The target was a protease inhibitor I42 family protein from Cyanophyceae.

Target sequence: MSEITLTQADNGRTIDIWVGDRLDVNLRENPTTGFQWGIDQNNDEVLRVEGAEYISPTTSPIGGAGQRTFTFIGQQSGTAELRLKLWREWQGESSVVERFTVTIQVHD

Starting minibinder sequence: DFEEEIYDIQRLGRRFLREARRGSRKAGEIADELLRFLKKLLKYAKDNGEDPEAIEFLSELIQFLSEWRRRHRRRRQ

A model of the two together, with the target as the first chain:
């Protein structure tokens, strides 16, 4: 099992992982404005969602910025187009201000 | 602190949305709890000159929950 970490800089890339690998996606977030990252699209059979956690600026290793970390596990071989969006969920799609997309190829 | 309070509101707001989508009776209870907390926090934010964008967020969320609550009132019968 390997651990792979992505950030905003990886937006638009194709990433190769193996079944059982852990994938963390760390994105900057300032929740005081009401905007939070959410999953827009994923292939749950290929890439399983393990969790999503907010890490405040005072505990963030990047310093000065809060982060939302999504954790996934490579579940079975295949391709998952992972799409995340920064929005106010209660205001709907028109509130989306940023997107993050990567293609995950899971190998066995 | 103010940022931590916003985080707590966001967590409770996500729980509200889940329950509302299910049609759960808990959604109304959560909305009422949120409204009480939001109104106090909005007053605090205005009194202490917090970020105007955060104040706007709190105001809009209060409006949304208040409207939702009015539309989802039911007779007891």
């Amino acid at each position: 099992m390997s651990e792979i970490t992505l950030t905003q800089a990886d937006n638009g890339r194709t990433i190769d992982i193996w079944v059982g690998d852990r994938l963390d996606v760390n994105l900057r977030e300032n929740p005081t404005t009401g905007f939070q990252w959410g999953i827009d699209q994923n292939n749950d059979e290929v890439l399983r969602v393990e969790g999503a956690e907010y890490i405040s600026p005072t505990t963030s290793p990047i310093g000065g910025a809060g982060q939302r970390t999504f954790t996934f596990i490579g579940q079975q071989s295949g391709t998952a187009e992972l799409r995340l969006k920064l929005w106010r969920e209660w205001q709907g799609e028109s509130s989306v201000v940023e997107r993050f997309t990567v293609t995950i190829q899971v190998h066995d | 602190d103010f940022e931590e309070e916003i985080y707590d509101i966001q967590r409770l707001g996500r729980r509200f949305l889940r329950e509302a989508r299910r049609g759960s009776r808990k959604a109304g209870e959560i909305a009422d709890e949120l409204l009480r907390f939001l109104k106090k926090l909005l007053k605090y934010a205005k009194d202490n000159g917090e970020d105007p964008e955060a104040i706007e967020f709190l105001s809009e969320l209060i409006q949304f929950l208040s409207e939702w609550r009015r539309r989802h009132r039911r007779r007891r019968q």

All structures and binding outcomes here were predicted by computer, not measured in the lab.

The first variant changed I to F at position 6, in the binder's first helix, where the isoleucine rested against target T32. In the prediction, this left the binder about as sticky toward the target as before, so the starting design remained the baseline. The phenylalanine reached target P31 as well as T32, but binder Q10 lost its hydrogen bond to the P31 backbone. The gain and the loss may have cancelled.

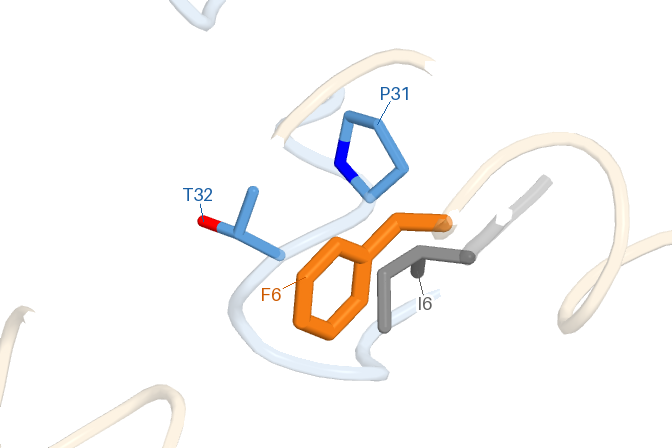
I to F at position 6 beside target P31 and T32, with the old side chain gray, the new one orange and target residues blue. These views use one predicted model apiece and draw its polar contacts as dashes; the text follows the consensus of the predictions, so the two can differ.

The next variant combined I to T at position 6 with F to M at position 64, in the third helix. The old residues touched target T32 and W90, respectively. Given these changes, the binder was expected to bind far worse, and both were dropped. No reliable binding pose emerged. Losing hydrophobic surface at separate parts of the interface was a plausible cause, though neither change could be singled out.

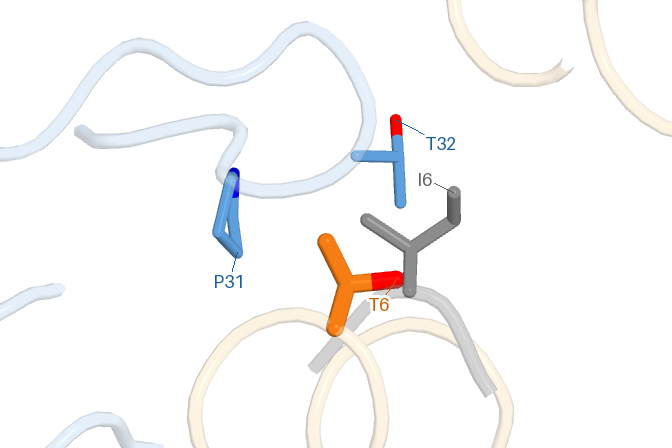
I to T at position 6, with target P31 and T32.

L to P at position 17 replaced a first-helix leucine that lay against target E89 and W90. The sequence containing it was predicted to bind far more loosely and was set aside. The binder could not be placed on the target with confidence. Proline lacks the backbone amide hydrogen that a helix relies on, so it probably distorted the helix besides removing the leucine's contacts.

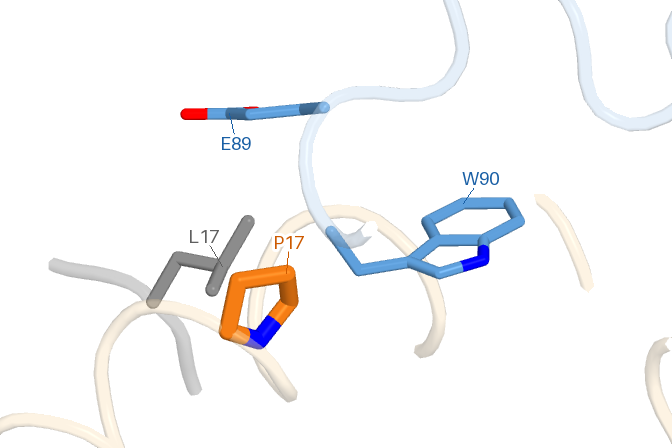
L to P at position 17, with target E89 and W90.

Y to M at position 7 came with Q to N at position 10, both in the first helix. The tyrosine touched target Y54, while the glutamine lay against target P31, G34 and Q36 and hydrogen bonded to the backbones of P31 and G34. The takeaway was that predicted binding improved, and this variant became the baseline. Binder M7 touched both P31 and Y54, and binder N10 kept the P31 hydrogen bond and the Q36 contact. Binder R14 gained a hydrogen bond to Q36, although it also approached the like-charged target R68. Flexible methionine may have fitted the proline and tyrosine rings better, but neither change was tested alone.

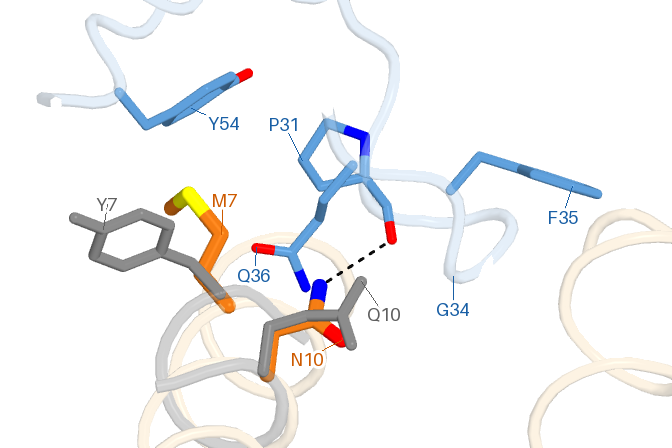
Y to M at position 7 and Q to N at position 10, with target P31, G34, Q36 and Y54.

G to L at position 13 added a side chain where the first helix had no steady contact with the target. With this change, computed binding went up, and the leucine joined the baseline. It settled against target W90, while binder L17 lost its contact with target E89. The gain probably came from covering more of the broad tryptophan ring, and leucine's greater preference for helices may also have helped.

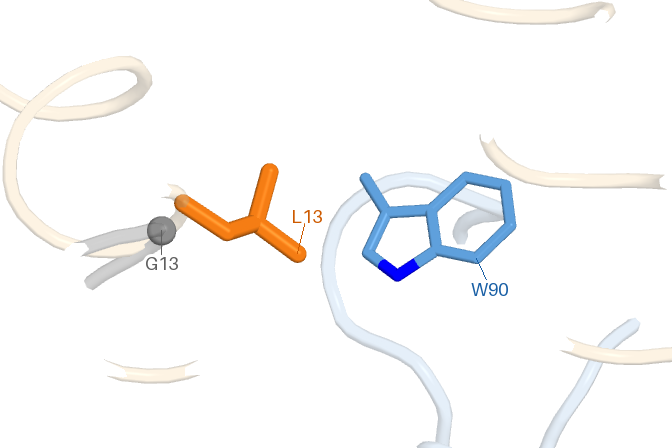
G to L at position 13, with target W90.

Another variant paired E to L at position 3 with R to W at position 21, at opposite ends of the first helix. The glutamate touched target T32, and the arginine formed a salt bridge with target E89. Following these changes, the modelled complex showed essentially unchanged binding, and the baseline stood. The leucine only grazed target P31, T32 and S56, the tryptophan found no steady partner, and binder A54 gained contact with T32. The salt bridge therefore seemed dispensable.

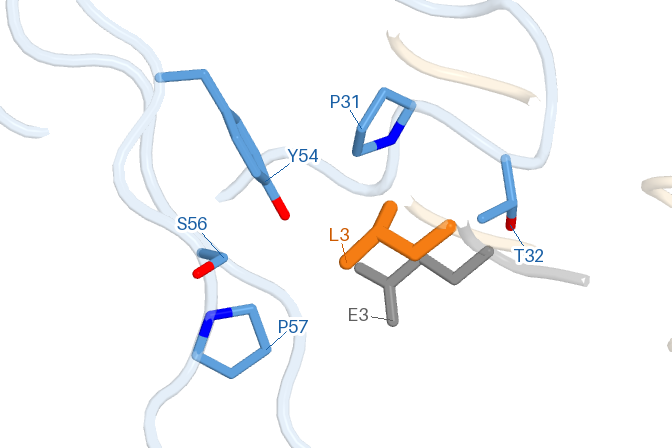
E to L at position 3, with target P31, T32 and S56.

L to A at position 17 was tried with E to D at position 56, in the third helix. The leucine leaned on target W90, and the glutamate formed a salt bridge with target R88. The pair rendered the binder far less sticky in the prediction and was discarded. Aspartate preserved the salt bridge, whereas alanine made no lasting contact with the target. Lost packing around W90 was thus the likelier cause, though the changes were not separated.

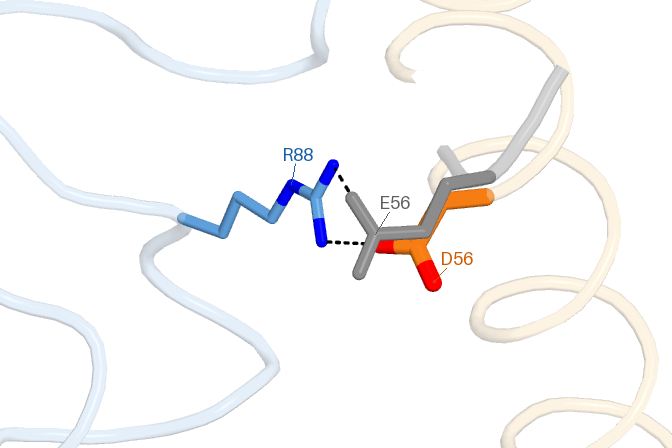
E to D at position 56, with target R88.

In the third helix, A to S at position 54 accompanied F to Y at position 57. The alanine only brushed target T32, while the phenylalanine lay across target T33, G34, R88 and W90. Given these changes, the binder was expected to bind better, and both entered the baseline. The serine hydrogen bonded to T32, including its backbone, and the tyrosine retained the old ring's contacts. A small hydroxyl group plausibly suited this polar spot, although the tyrosine could also have contributed.

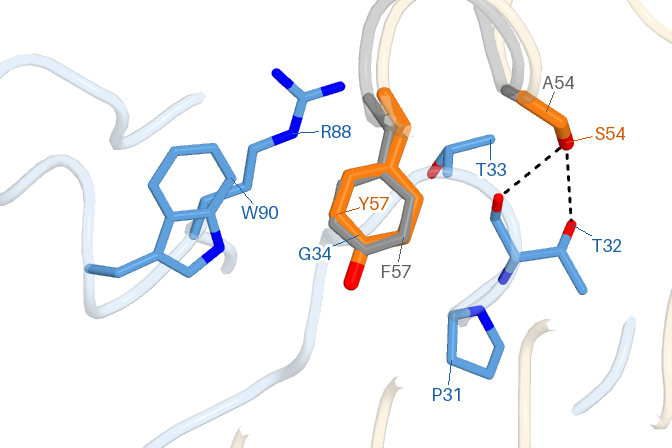
A to S at position 54 and F to Y at position 57, with target T32, T33, G34, R88 and W90.

F to D at position 64 replaced a binder ring that rested on target W90. The sequence containing the aspartate was predicted to bind much more loosely and was not kept. Binder D64 formed a salt bridge with target R88 and a hydrogen bond with target Q91, but the pose shifted. Among other rearrangements, binder E3 and I6 left target T32, and binder M7 traded target P31 for S56. New polar contacts apparently could not repay the loss of aromatic packing.

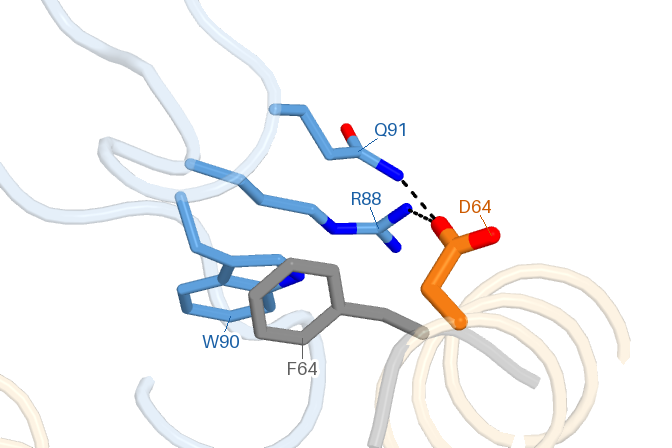
F to D at position 64, with the old binder laid onto the new pose beside target R88, W90 and Q91.

R to K at position 21 exchanged the binder arginine that paired with target E89 for another positive residue. The takeaway was that predicted binding held steady, and the baseline kept its arginine. Lysine made no steady contact with the target. As with the earlier tryptophan, losing the salt bridge seemed to cost little, perhaps because water competes well for such charged groups.

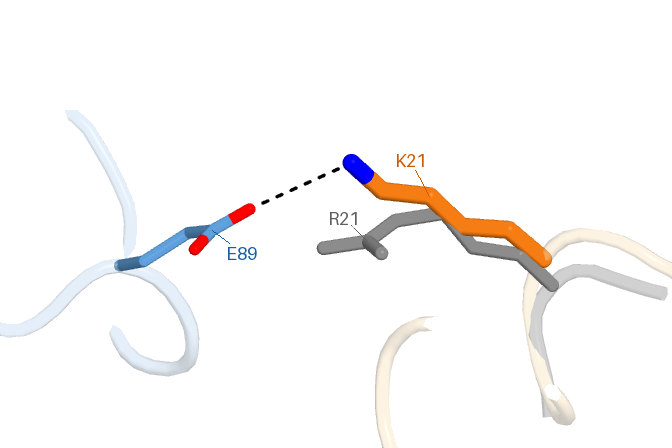
R to K at position 21, with target E89.

R to P at position 25, in the second helix, came with F to Y at position 64. The arginine had no steady target partner, and the phenylalanine touched target W90. With these changes, computed binding stayed put, and so did the baseline. The tyrosine still lay against W90, and the proline made no lasting contact. This proline was probably tolerated because, unlike the one at position 17, it sat outside the interface and near the start of a helix.

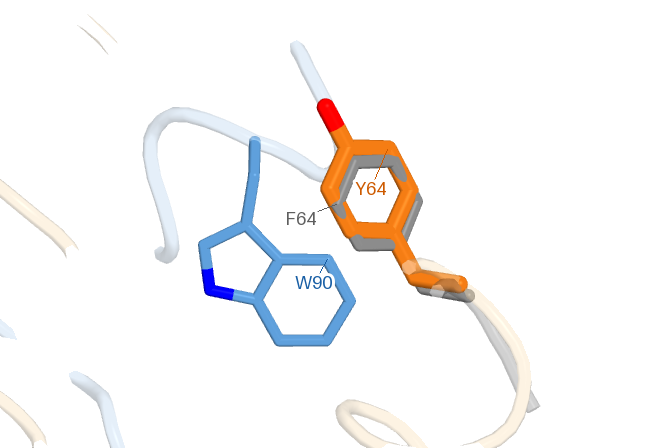
F to Y at position 64, with target W90.

F to Y at position 64 was then paired with Q to E at position 63. The phenylalanine met target W90, while its neighbor in the third helix had no steady target contact. Following these changes, the modelled complex showed about the same binding, and neither was adopted. The tyrosine again covered W90, and the glutamate found no partner, which likely explained why the added charge mattered little.

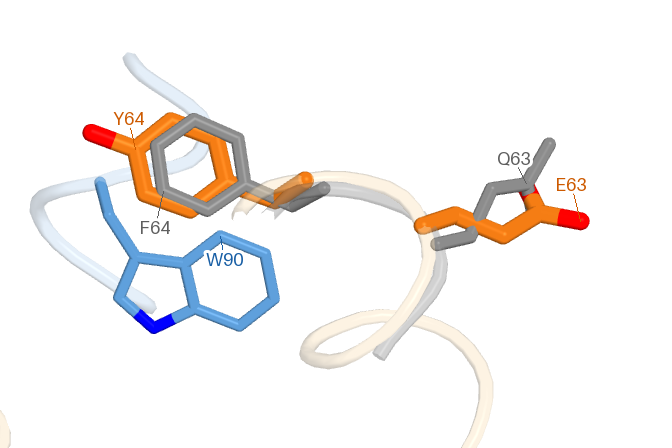
Q to E at position 63 and F to Y at position 64, with target W90.

I to N at position 6 and L to Y at position 17 altered binder residues that touched target T32 and W90, respectively. Together they rendered the binder far less sticky in the prediction, and the baseline was retained. There was no trustworthy pose from which to read contacts. Asparagine may have been too polar for its site, or tyrosine too bulky for the leucine's place, or both.

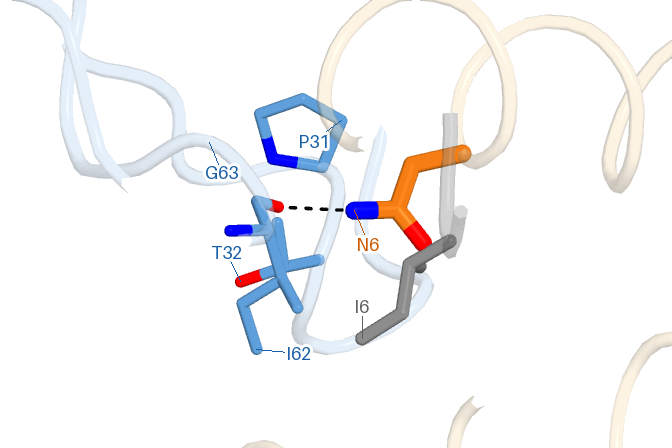
I to N at position 6, with target P31, T32, I62 and G63.

E to V at position 56 was combined with L to Y at position 61, both in the third helix. The glutamate formed a salt bridge with target R88, and the leucine sat against target W90. Given this pair, the binder was expected to bind far worse, so neither was kept. The valine had no steady contact, though binder E60 took over the bridge to R88, and the tyrosine only skimmed W90. Poorer packing there was a likely cause, but valine's weak preference for helices could also have mattered.

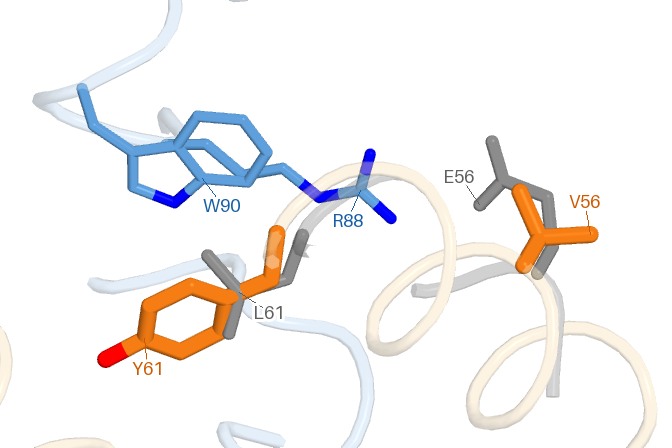
E to V at position 56 and L to Y at position 61, with target R88 and W90.

E to L at position 3 returned alongside Y to D at position 57. The glutamate touched target T32, and the tyrosine spanned target T33, G34, R88 and W90. The sequence containing both was predicted to bind far more loosely and was rejected. The pose shifted, leaving the leucine just within reach of target P61 and moving binder I6 and M7 off their former partners. The aspartate met target T33 and F35 and made a backbone hydrogen bond with R88, but missed W90. Since the same leucine had been tolerated in an earlier pair, losing the ring was probably the main cause.

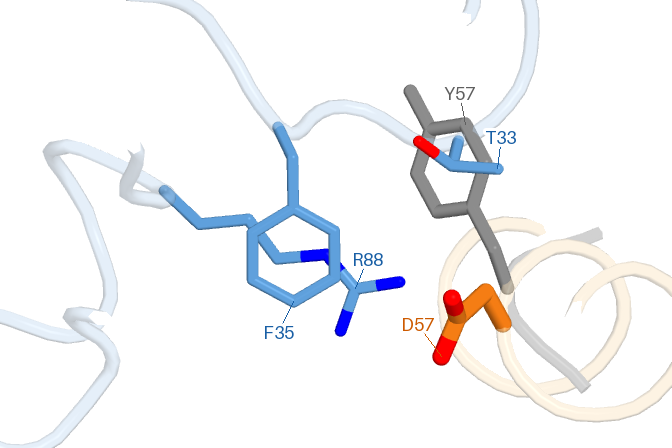
Y to D at position 57, with the old binder laid onto the new pose beside target T33, F35 and R88.

F to Y at position 64 was also made alone, at the binder ring that touched target W90. With this change, computed binding stayed about where it was, and the baseline kept phenylalanine. The tyrosine held the same contact, suggesting that the ring did the work and the hydroxyl added little.

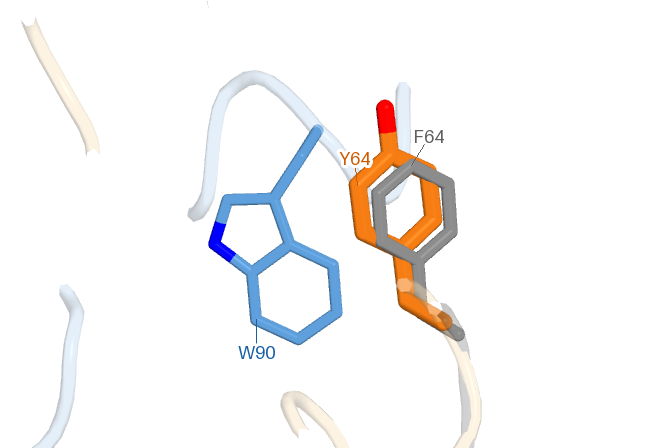
F to Y at position 64, beside target W90.

E to S at position 3 shortened a binder side chain that lay against target T32. Following the change, the modelled complex showed much the same binding, and the baseline stood. Serine scarcely reached T32, so close contact from this end of the first helix appeared to be optional.

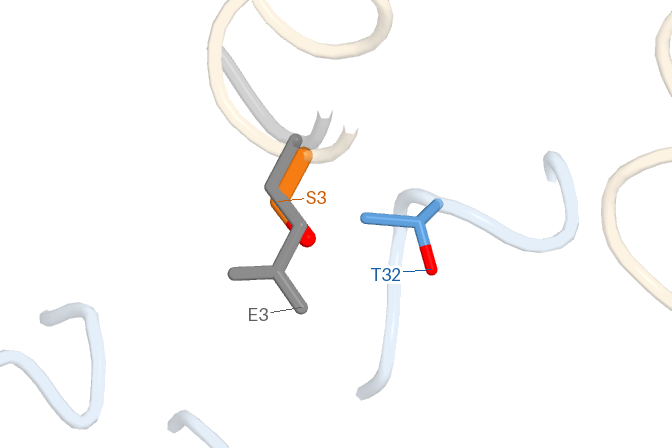
E to S at position 3, with target T32.

E to S at position 53 replaced a third-helix glutamate that touched target T33. In the prediction, this made the binder neither noticeably more nor less sticky, and it was not carried forward. The serine made only glancing contact with target T33 and R88, suggesting that the longer side chain had contributed little.

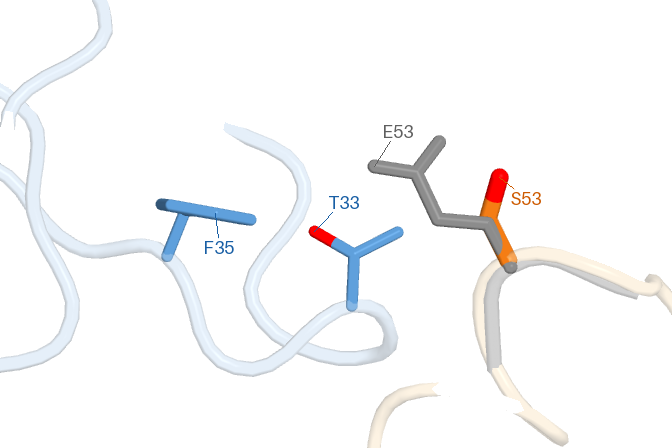
E to S at position 53, with target T33 and F35.

The best design overall carried Y to M at position 7, Q to N at position 10, G to L at position 13, A to S at position 54 and F to Y at position 57. It was predicted to bind far better than the starting design, with a confidently modelled interface.

Final sequence: DFEEEIMDINRLLRRFLREARRGSRKAGEIADELLRFLKKLLKYAKDNGEDPESIEYLSELIQFLSEWRRRHRRRRQ

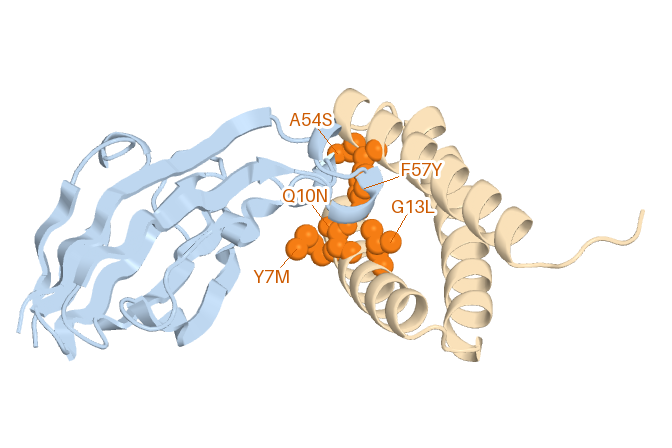
The whole final complex, with the target pale blue, the binder pale orange and the side chains that differ from the start as orange spheres.

Taken together, the predictions favored a binder that surrounded target W90 with hydrophobic side chains: leucines at binder positions 17 and 61, and aromatic rings at 57 and 64, with either F or Y serving at 64. Leucine at position 13 helped on its own, although its contact with W90 was not among the steady ones in the final complex. Around target P31, T32 and Y54, they favored I or F at binder position 6, methionine at 7, and small polar residues able to hydrogen bond to the target's backbone, N at 10 and S at 54. The support for the changes at 7, 10 and 54 came only from paired changes.

Binder positions 3, 21, 53 and 63 tolerated the substitutions tried, and the salt bridge to target E89 appeared optional. The predictions argued against proline at binder position 17 and against aspartate in place of the ring at 64, and probably at 57. With less certainty, since the changes came in pairs, they also argued against polar residues at 6, alanine at 17, and tyrosine at 17 or 61. Above all, they favored keeping close nonpolar packing on target W90, even where giving it up brought new polar contacts.